The target is an AlpA family phage regulatory protein from Burkholderiaceae, possibly one domain of it: MQFAAQHARHTIHEPWESQLSTTPERLLRLPTVIGMVGLGKTTIYDMMKNGSFPRPRRVRNLSLWVESEIQKWINDISSSSASTMQ

The starting binder is a nanobody (VHH): QVQLQESGGGLVQAGGSLRLSCAASGTTSGIIIMGWYRQAPGKERELVAGIFRLGYTIYADSVKGRFTISRDNAKNTVYLQMNSLKPEDTAVYYCAVNRLLRGSGGKIYKYWGQGTQVTVSS

Predicted structure:
């Protein structure tokens, strides 16, 4: 009984999260982000203010976006059917 | 308002090809994403492919290498070239676009076409 529950929990948690967390992460500069999403700088920063676009990391004087966060935003906006007006 | 008109669906034998087109009309300023979705009977609608204004593309794993999305921004038209078609590709294919509403703080709205049937026979 406890034997099967631990196996299922262990399997679901470890393989997926371990691989994702150890995958090399790229940091993207603003021109690359613009080229991916097709939004201008002002629009990106406006959307960041209202929480609808990923915020960058600060590295010295640079704003750098985590690639996986941009990919998630892309997938969310492209897959959502709930954001339809009219 | 954005109106979307799909075309190019039909019946094709497995291994064959079809090309879908979707033209956007009406208020088309601010369209940033054009995409294709499909829904087979008894299943949820799923993303097939999407293309962003500057050419970035995404694909469902099930269609990578067989389908190619492209867009003509001057015509506000998106295309889906479907090659090596399989019976499991049978579905109603829907065009959709995401439009950024200017001056809205970045609100993005999604508009749907009526759908076009694709049937792949073995």
């Amino acid at each position: 009984m406890q034997f099967a529950a631990q196996h299922a929990r262990h399997t679901i948690h470890e393989p997926w999260e371990s691989q994702l967390s150890t995958t090399p992460e790229r940091l993207l500069r603003l021109p690359t982000v613009i080229g991916m999403v097709g939004l201008g700088k002002t629009t990106i920063y406006d959307m960041m203010k209202n929480g609808s676009f990923p915020r960058p990391r600060r590295v010295r004087n640079l704003s750098l976006w985590v690639e996986s966060e941009i990919q998630k935003w892309i997938n969310d906006i492209s897959s959502s059917s709930a954001s339809t007006m009219q | 308002q954005v109106q979307l008109q799909e075309s190019g669906g039909g019946l094709v034998q497995a291994g064959g090809s079809l090309r879908l087109s979707c033209a956007a009309s009406g208020t088309t300023s601010g369209i940033i994403i054009m995409g294709w979705y499909r829904q087979a009977p008894g299943k949820e609608r799923e993303l097939v492919a999407g293309i962003f204004r500057l050419g970035y593309t995404i694909y469902a794993d099930s269609v990578k290498g067989r389908f190619t999305i492209s867009r003509d921004n001057a015509k506000n038209t998106v295309y889906l070239q479907m090659n090596s078609l399989k019976p499991e590709d049978t579905a109603v294919y829907y065009c959709a676009v995401n439009r950024l509403l200017r001056g809205s703080g970045g609100k993005i709205y999604k508009y749907w076409g009526q759908g076009t049937q694709v049937t792949v026979s073995s």

The site spans target helices carrying Ile34 to Val37 and Gln71 to Ser78, the Gly38–Leu39 loop, the Thr43 to Asn50 region and the C-terminal tail. Numbering runs sequentially along each chain, rather than by an antibody scheme. All structures and binding effects here are inferred by computation, not observed. Each step mutates the parent sequence, meaning the best binder so far.

## Step 1: positions 52 and 56

The mutations p.Phe52Met/p.Tyr56Glu alter CDR2, where Phe52 packs against target Val37 and Ile74, and Tyr56 touches target Met36 and Ile74 and hydrogen-bonds to Gln71. The predicted effect is strongly negative, with no reliable binding pose. Removing both rings and adding a charge probably suits this hydrophobic patch poorly.

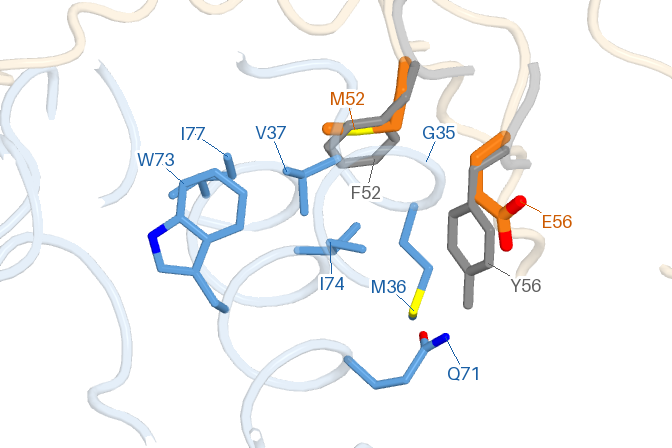
The p.Phe52Met/p.Tyr56Glu mutations near target Met36, Val37, Gln71 and Ile74, with old side chains gray, new ones orange and target residues blue. Throughout, dashed lines are the polar contacts of just the one model drawn; the text follows the consensus of the predictions, so the two can differ.

## Step 2: positions 32 and 109

In p.Ile32Leu/p.Tyr109Lys, the outgoing CDR1 isoleucine rests on target Leu39 and the CDR3 tyrosine on target Met85. The predicted effect is positive, and this becomes the parent sequence. Leu32 reaches target Gly38 as well as Leu39, while Lys109 only grazes Met85. Broader packing may help, but either mutation could be responsible.

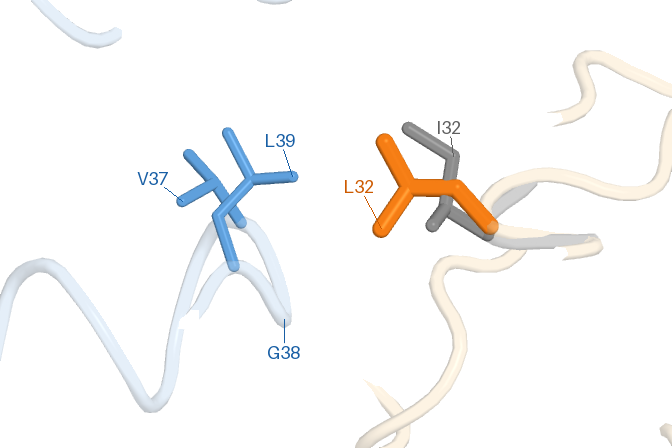
The p.Ile32Leu mutation beside target Gly38 and Leu39.

## Step 3: positions 52 and 109

Next, p.Phe52Asp/p.Lys109Ile replaces the ring on target Val37 and Ile74 and the lysine skimming target Met85. A large negative effect is predicted, and no dependable pose emerges. Aspartate is the likelier cause, since burying a charge among nonpolar residues is costly.

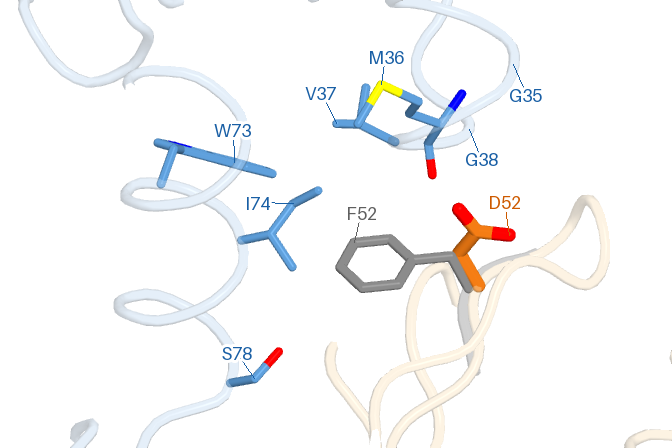
The p.Phe52Asp mutation near target Val37 and Ile74.

## Step 4: positions 105 and 108

Within CDR3, p.Gly105Leu/p.Ile108Val changes a glycine whose backbone hydrogen-bonds to target Asn50 and an isoleucine lying against target Trp73 and Ile77. The predicted effect is sharply negative, leaving the pose uncertain. Leucine may restrict a backbone shape that glycine allows, and valine offers less packing surface.

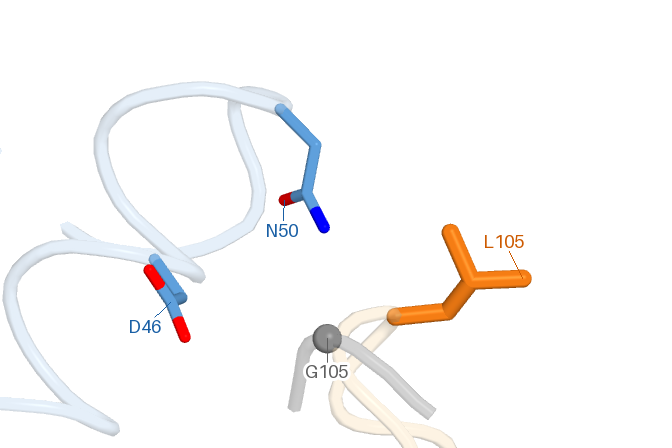
The p.Gly105Leu mutation near target Asp46 and Asn50.

## Step 5: positions 56 and 100

Binder Tyr56 covers target Met36 and Ile74, and CDR3's Leu100 meets target Leu39 and Thr43. For p.Tyr56Ile/p.Leu100Arg, the predicted effect is heavily negative, without a credible pose. Isoleucine may lack the ring's reach, or arginine may bring charge into a largely nonpolar contact.

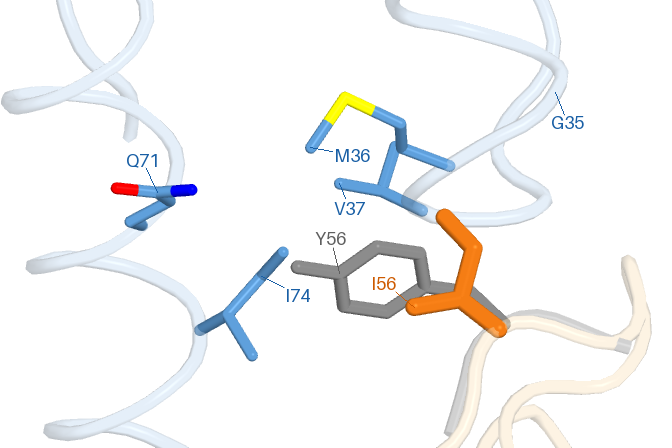
The p.Tyr56Ile mutation near target Met36, Gln71 and Ile74.

## Step 6: positions 32 and 53

The pair p.Leu32Phe/p.Arg53Gln faces the target's Gly38–Leu39 loop: Leu32 packs on both residues, and CDR2's Arg53 hydrogen-bonds to the Gly38 backbone. Here the predicted effect is negative. Phe32 keeps only Leu39, and Gln53 loses the hydrogen bond. Binder Lys110 gains target Ser83, but binder Ile108 leaves target Trp73, so the cost may extend beyond the mutated positions.

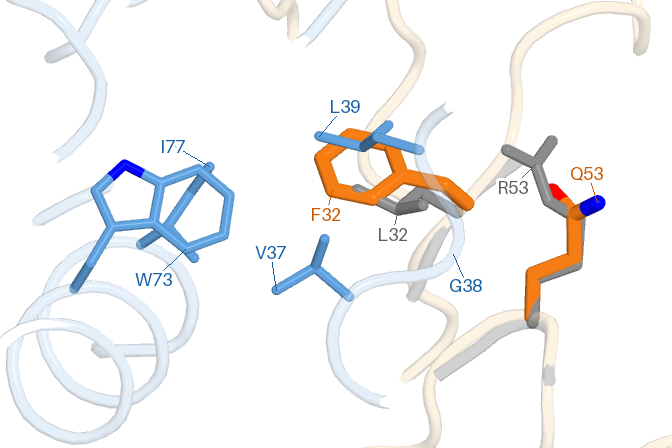
The p.Leu32Phe/p.Arg53Gln mutations near target Gly38, Leu39 and Trp73.

## Step 7: positions 53 and 105

With p.Arg53Met/p.Gly105Ala, both outgoing residues make hydrogen bonds, Arg53 to target Gly38 and Gly105 to target Asn50. The prediction is a strongly negative effect. Met53 merely packs on Gly38, Ala105 brushes target Met47 and Asn50, and binder Ile108 loses target Ile77. Both hydrogen bonds are gone, which plausibly loosens the fit.

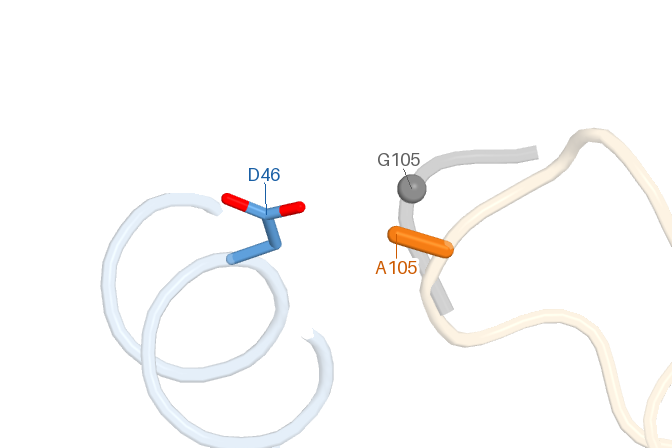
The p.Gly105Ala mutation near target Asp46.

## Step 8: positions 32 and 54

The mutations p.Leu32Ala/p.Leu54Ile replace leucines that contact target Gly38 and Leu39, and target Ile34, Gly35 and Gly38, respectively. Their predicted effect is very negative, and the binder finds no convincing pose. Alanine removes packing surface, while isoleucine's branch near the backbone may fit this shallow patch badly.

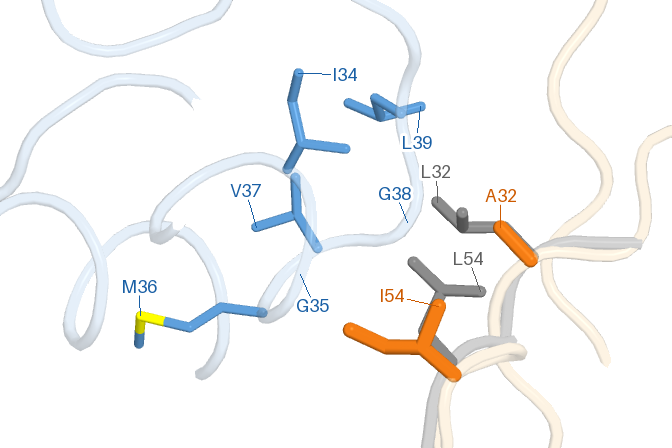
The p.Leu32Ala/p.Leu54Ile mutations along target Ile34 to Leu39.

## Step 9: positions 54 and 108

In p.Leu54Ser/p.Ile108Phe, the original CDR2 leucine lies over target Ile34, Gly35 and Gly38, and the isoleucine against target Trp73 and Ile77. A strongly negative effect is predicted, with no trustworthy pose. Small, polar serine probably leaves its patch uncovered; phenylalanine's share is unknown.

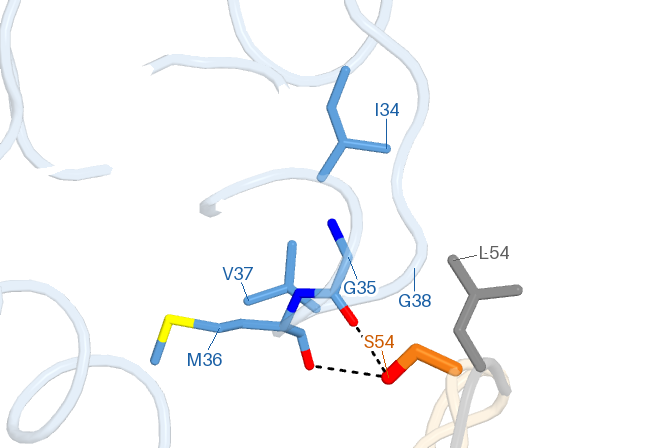
The p.Leu54Ser mutation near target Ile34, Gly35 and Gly38.

## Step 10: positions 32 and 109

The pair p.Leu32Phe/p.Lys109Arg exchanges the leucine on target Gly38 and Leu39 and the lysine at the edge of target Met85. The predicted effect comes out negative. Arg109 remains peripheral, while Phe32 contacts target Leu39 and Trp73. As in step 6, binder Ile108 loses Trp73, suggesting that a ring at 32 disturbs that contact.

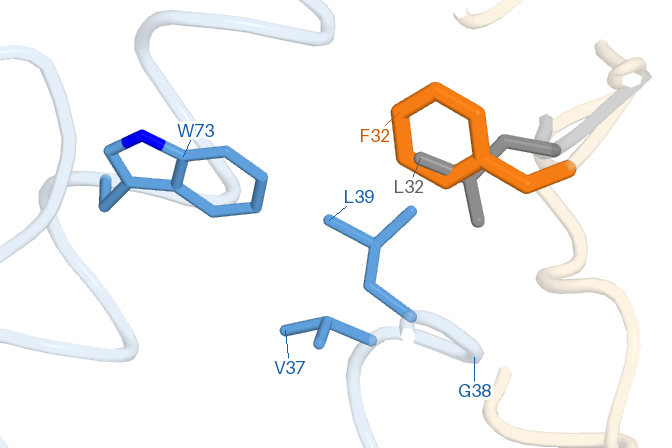
The p.Leu32Phe mutation near target Leu39 and Trp73.

## Step 11: positions 32 and 54

Leu32 sits on target Gly38 and Leu39, and Leu54 on target Ile34, Gly35 and Gly38, before p.Leu32Ile/p.Leu54Phe. The effect is predicted to be positive, giving a new parent sequence. The restored Ile32 touches only Leu39, and Phe54 keeps leucine's partners. A flat ring may cover the exposed glycine backbones better, though the mutations are not tested separately.

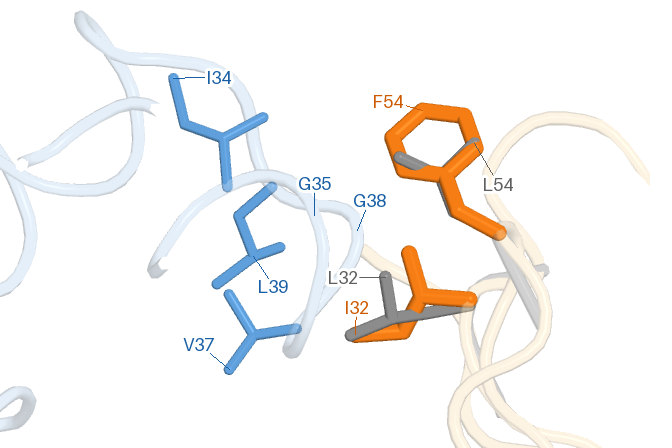
The p.Leu32Ile/p.Leu54Phe mutations near target Ile34, Gly35, Gly38 and Leu39.

## Step 12: positions 100 and 105

Back in CDR3, p.Leu100Phe/p.Gly105Gln alters the leucine now touching target Thr43 and the glycine bonded to target Asn50. The predicted effect is severely negative, and no pose is well supported. Either larger residue could crowd this part of the site.

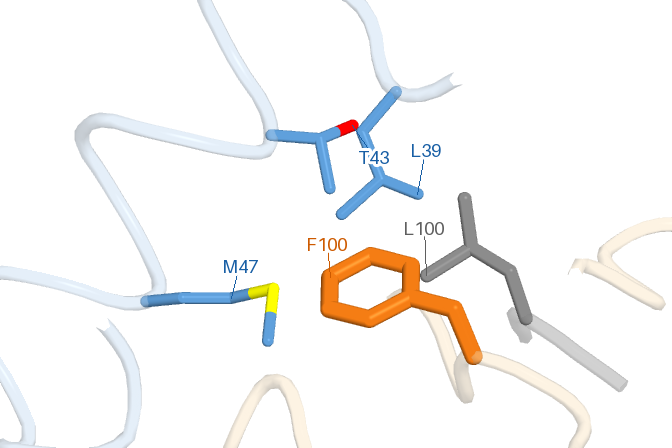
The p.Leu100Phe mutation near target Leu39, Thr43 and Met47.

## Step 13: positions 33 and 103

CDR1's Ile33 packs against target Ile77, whereas CDR3's Gly103 has no lasting target contact. The mutations p.Ile33Leu/p.Gly103Ser have a positive predicted effect and are carried forward. Leu33 adds target Ser78, and Ser103 stays unengaged. Binder Phe52 gains target Met36 and Ile77, and binder Arg53 packs on target Gly38, although binder Lys110 loses a hydrogen bond to the target Ser79 backbone. Leucine may seat the hydrophobic core more closely, but serine could contribute through loop shape.

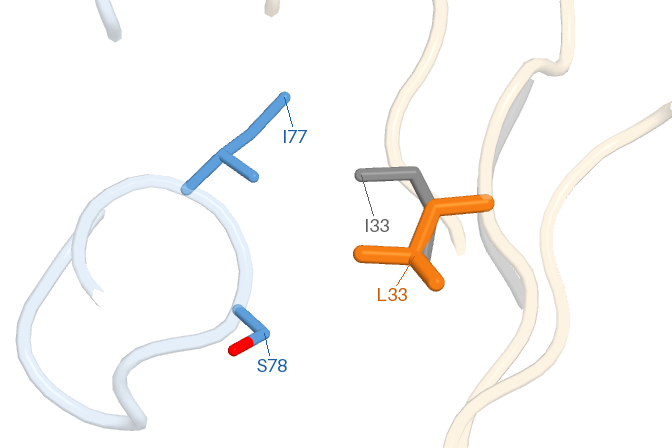
The p.Ile33Leu mutation beside target Ile77 and Ser78.

## Step 14: positions 107 and 109

The CDR3 mutations p.Lys107Gly/p.Lys109Asp face the target's tail, where Lys107 packs on Gln86 and Lys109 brushes Ser83 and Thr84. The predicted effect is neutral, so the parent sequence stays. Neither replacement holds a steady contact. Binder Ile108 and Lys110 lose backbone hydrogen bonds to target Met85 and Ser83, and binder Arg53 loses its packing on target Gly38, while Lys110 regains target Ser79. The tail contacts appear exchangeable.

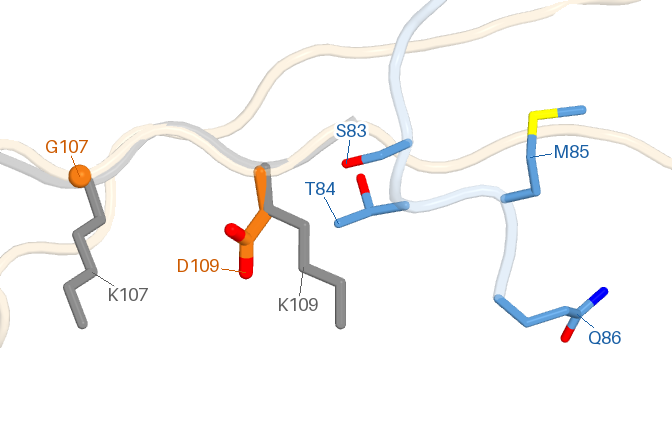
The p.Lys107Gly/p.Lys109Asp mutations along target Ser83 to Gln86.

## Step 15: positions 52 and 104

In p.Phe52Val/p.Ser104Thr, the phenylalanine spans target Met36, Val37, Ile74 and Ile77, while the CDR3 serine has no regular partner. The predicted effect is decidedly large and negative. Val52 keeps only Met36 and Val37, and Thr104 grazes target Asp46. Binder Ile108 loses target Ile77 and Met85, and binder Lys110 trades target Ala82 for a hydrogen bond to the Ile77 backbone. Valine seems too short to bridge the helices.

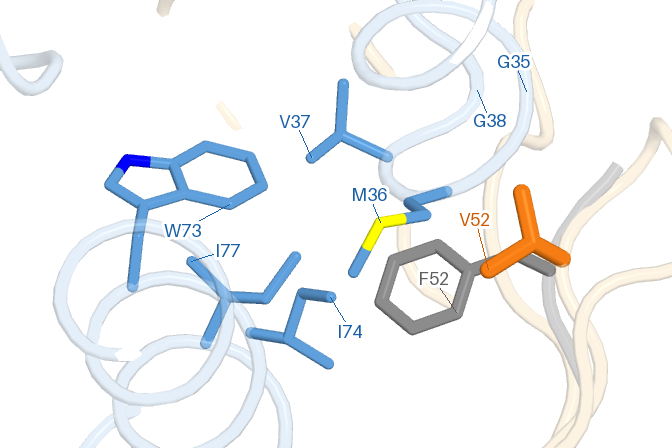
The p.Phe52Val mutation near target Met36, Val37, Ile74 and Ile77.

## Step 16: positions 107 and 109

The lysines resting on target Gln86 and skimming target Ser83 and Thr84 now undergo p.Lys107Thr/p.Lys109Asn. Essentially no effect is predicted, and the parent sequence is retained. Thr107 lightly touches target Thr84 to Gln86, and Asn109 hydrogen-bonds to Thr84. Such an exposed bond may gain little over bonding to water.

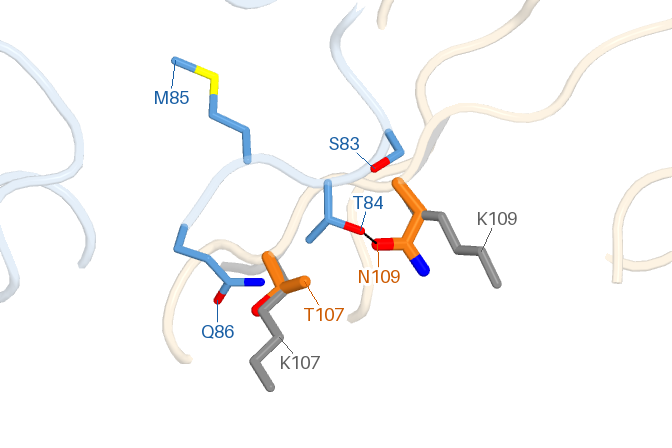
The p.Lys107Thr/p.Lys109Asn mutations along target Ser83 to Gln86.

## Step 17: positions 104 and 108

The pair p.Ser104Arg/p.Ile108Trp replaces the unengaged serine and an isoleucine that packs on target Trp73 and Ile77 and bonds backbone to backbone with target Met85. The predicted effect is about neutral, and neither mutation is kept. Arg104 grazes target Asp46, while Trp108 packs on Ile77 and Met85. Binder Phe52 loses target Met36, and binder Phe54 loses target Gly35. Gains and losses may cancel; position 108 can apparently accommodate bulk.

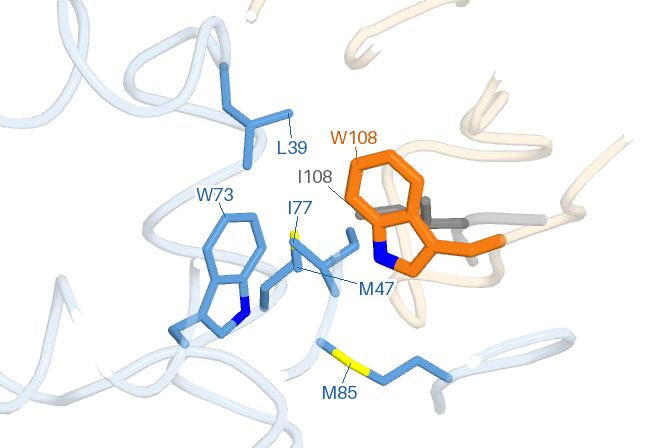
The p.Ile108Trp mutation near target Trp73, Ile77 and Met85.

## Step 18: positions 54 and 105

With p.Phe54Asn/p.Gly105Gln, the outgoing ring covers target Ile34, Gly35 and Gly38, and the glycine bonds to target Asn50. The predicted effect is strongly negative. Asn54 hydrogen-bonds to the Gly35 backbone and touches Gly38, and Gln105 keeps the Asn50 bond, but the pose shifts. Binder Phe52 loses target Met36, Arg53 its packing on target Gly38, and Tyr56 its bond to target Gln71. A polar contact probably cannot replace the ring's coverage, though glutamine may share responsibility.

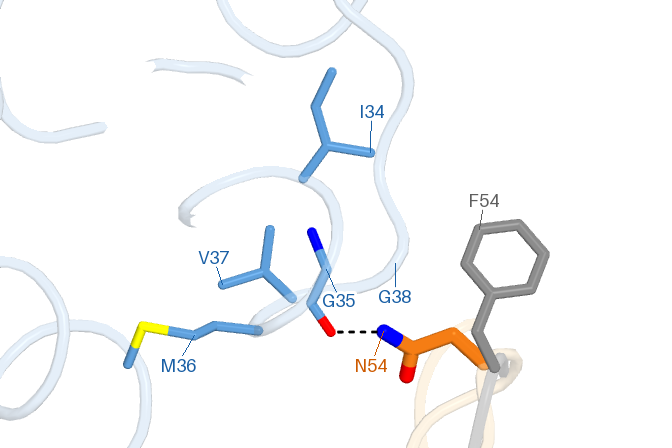
The p.Phe54Asn mutation near target Ile34, Gly35 and Gly38.

## What the predictions favor

The best design comes from step 13 and carries p.Ile33Leu/p.Leu54Phe/p.Gly103Ser/p.Tyr109Lys. It has a confidently modelled interface and is predicted to be far better than the start.

Its sequence is: QVQLQESGGGLVQAGGSLRLSCAASGTTSGIILMGWYRQAPGKERELVAGIFRFGYTIYADSVKGRFTISRDNAKNTVYLQMNSLKPEDTAVYYCAVNRLLRSSGGKIKKYWGQGTQVTVSS

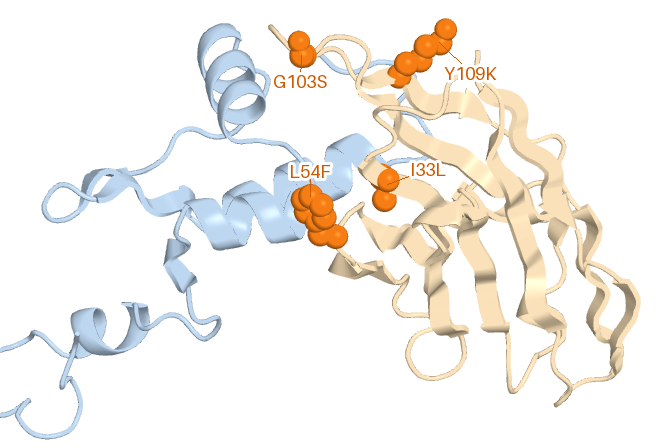
The final complex, with the target pale blue, the binder pale orange and side chains differing from the start as orange spheres.

Because mutations come in pairs, single-position preferences remain inferences. The predictions favor aromatic rings at binder positions 52, 54 and 56, covering target Ile34 to Gly38 and Ile74. They favor medium aliphatic residues at 32, 33 and 100, against target Leu39, Ile77 and Thr43, and a hydrophobic residue at 108 against Ile77. Binder Arg53 and Gly105 supply hydrogen bonds to target Gly38 and Asn50, and every variant replacing either fares worse. Unmutated binder Tyr37, Asn98 and Lys110 add bonds to the target backbone at Ser78, Ile77 and Ser83.

Binder positions 104, 107 and 109 appear tolerant of varied polar residues. The changes to avoid are smaller or charged replacements for the CDR2 rings, phenylalanine at 32, loss of arginine at 53 and a side chain at 105.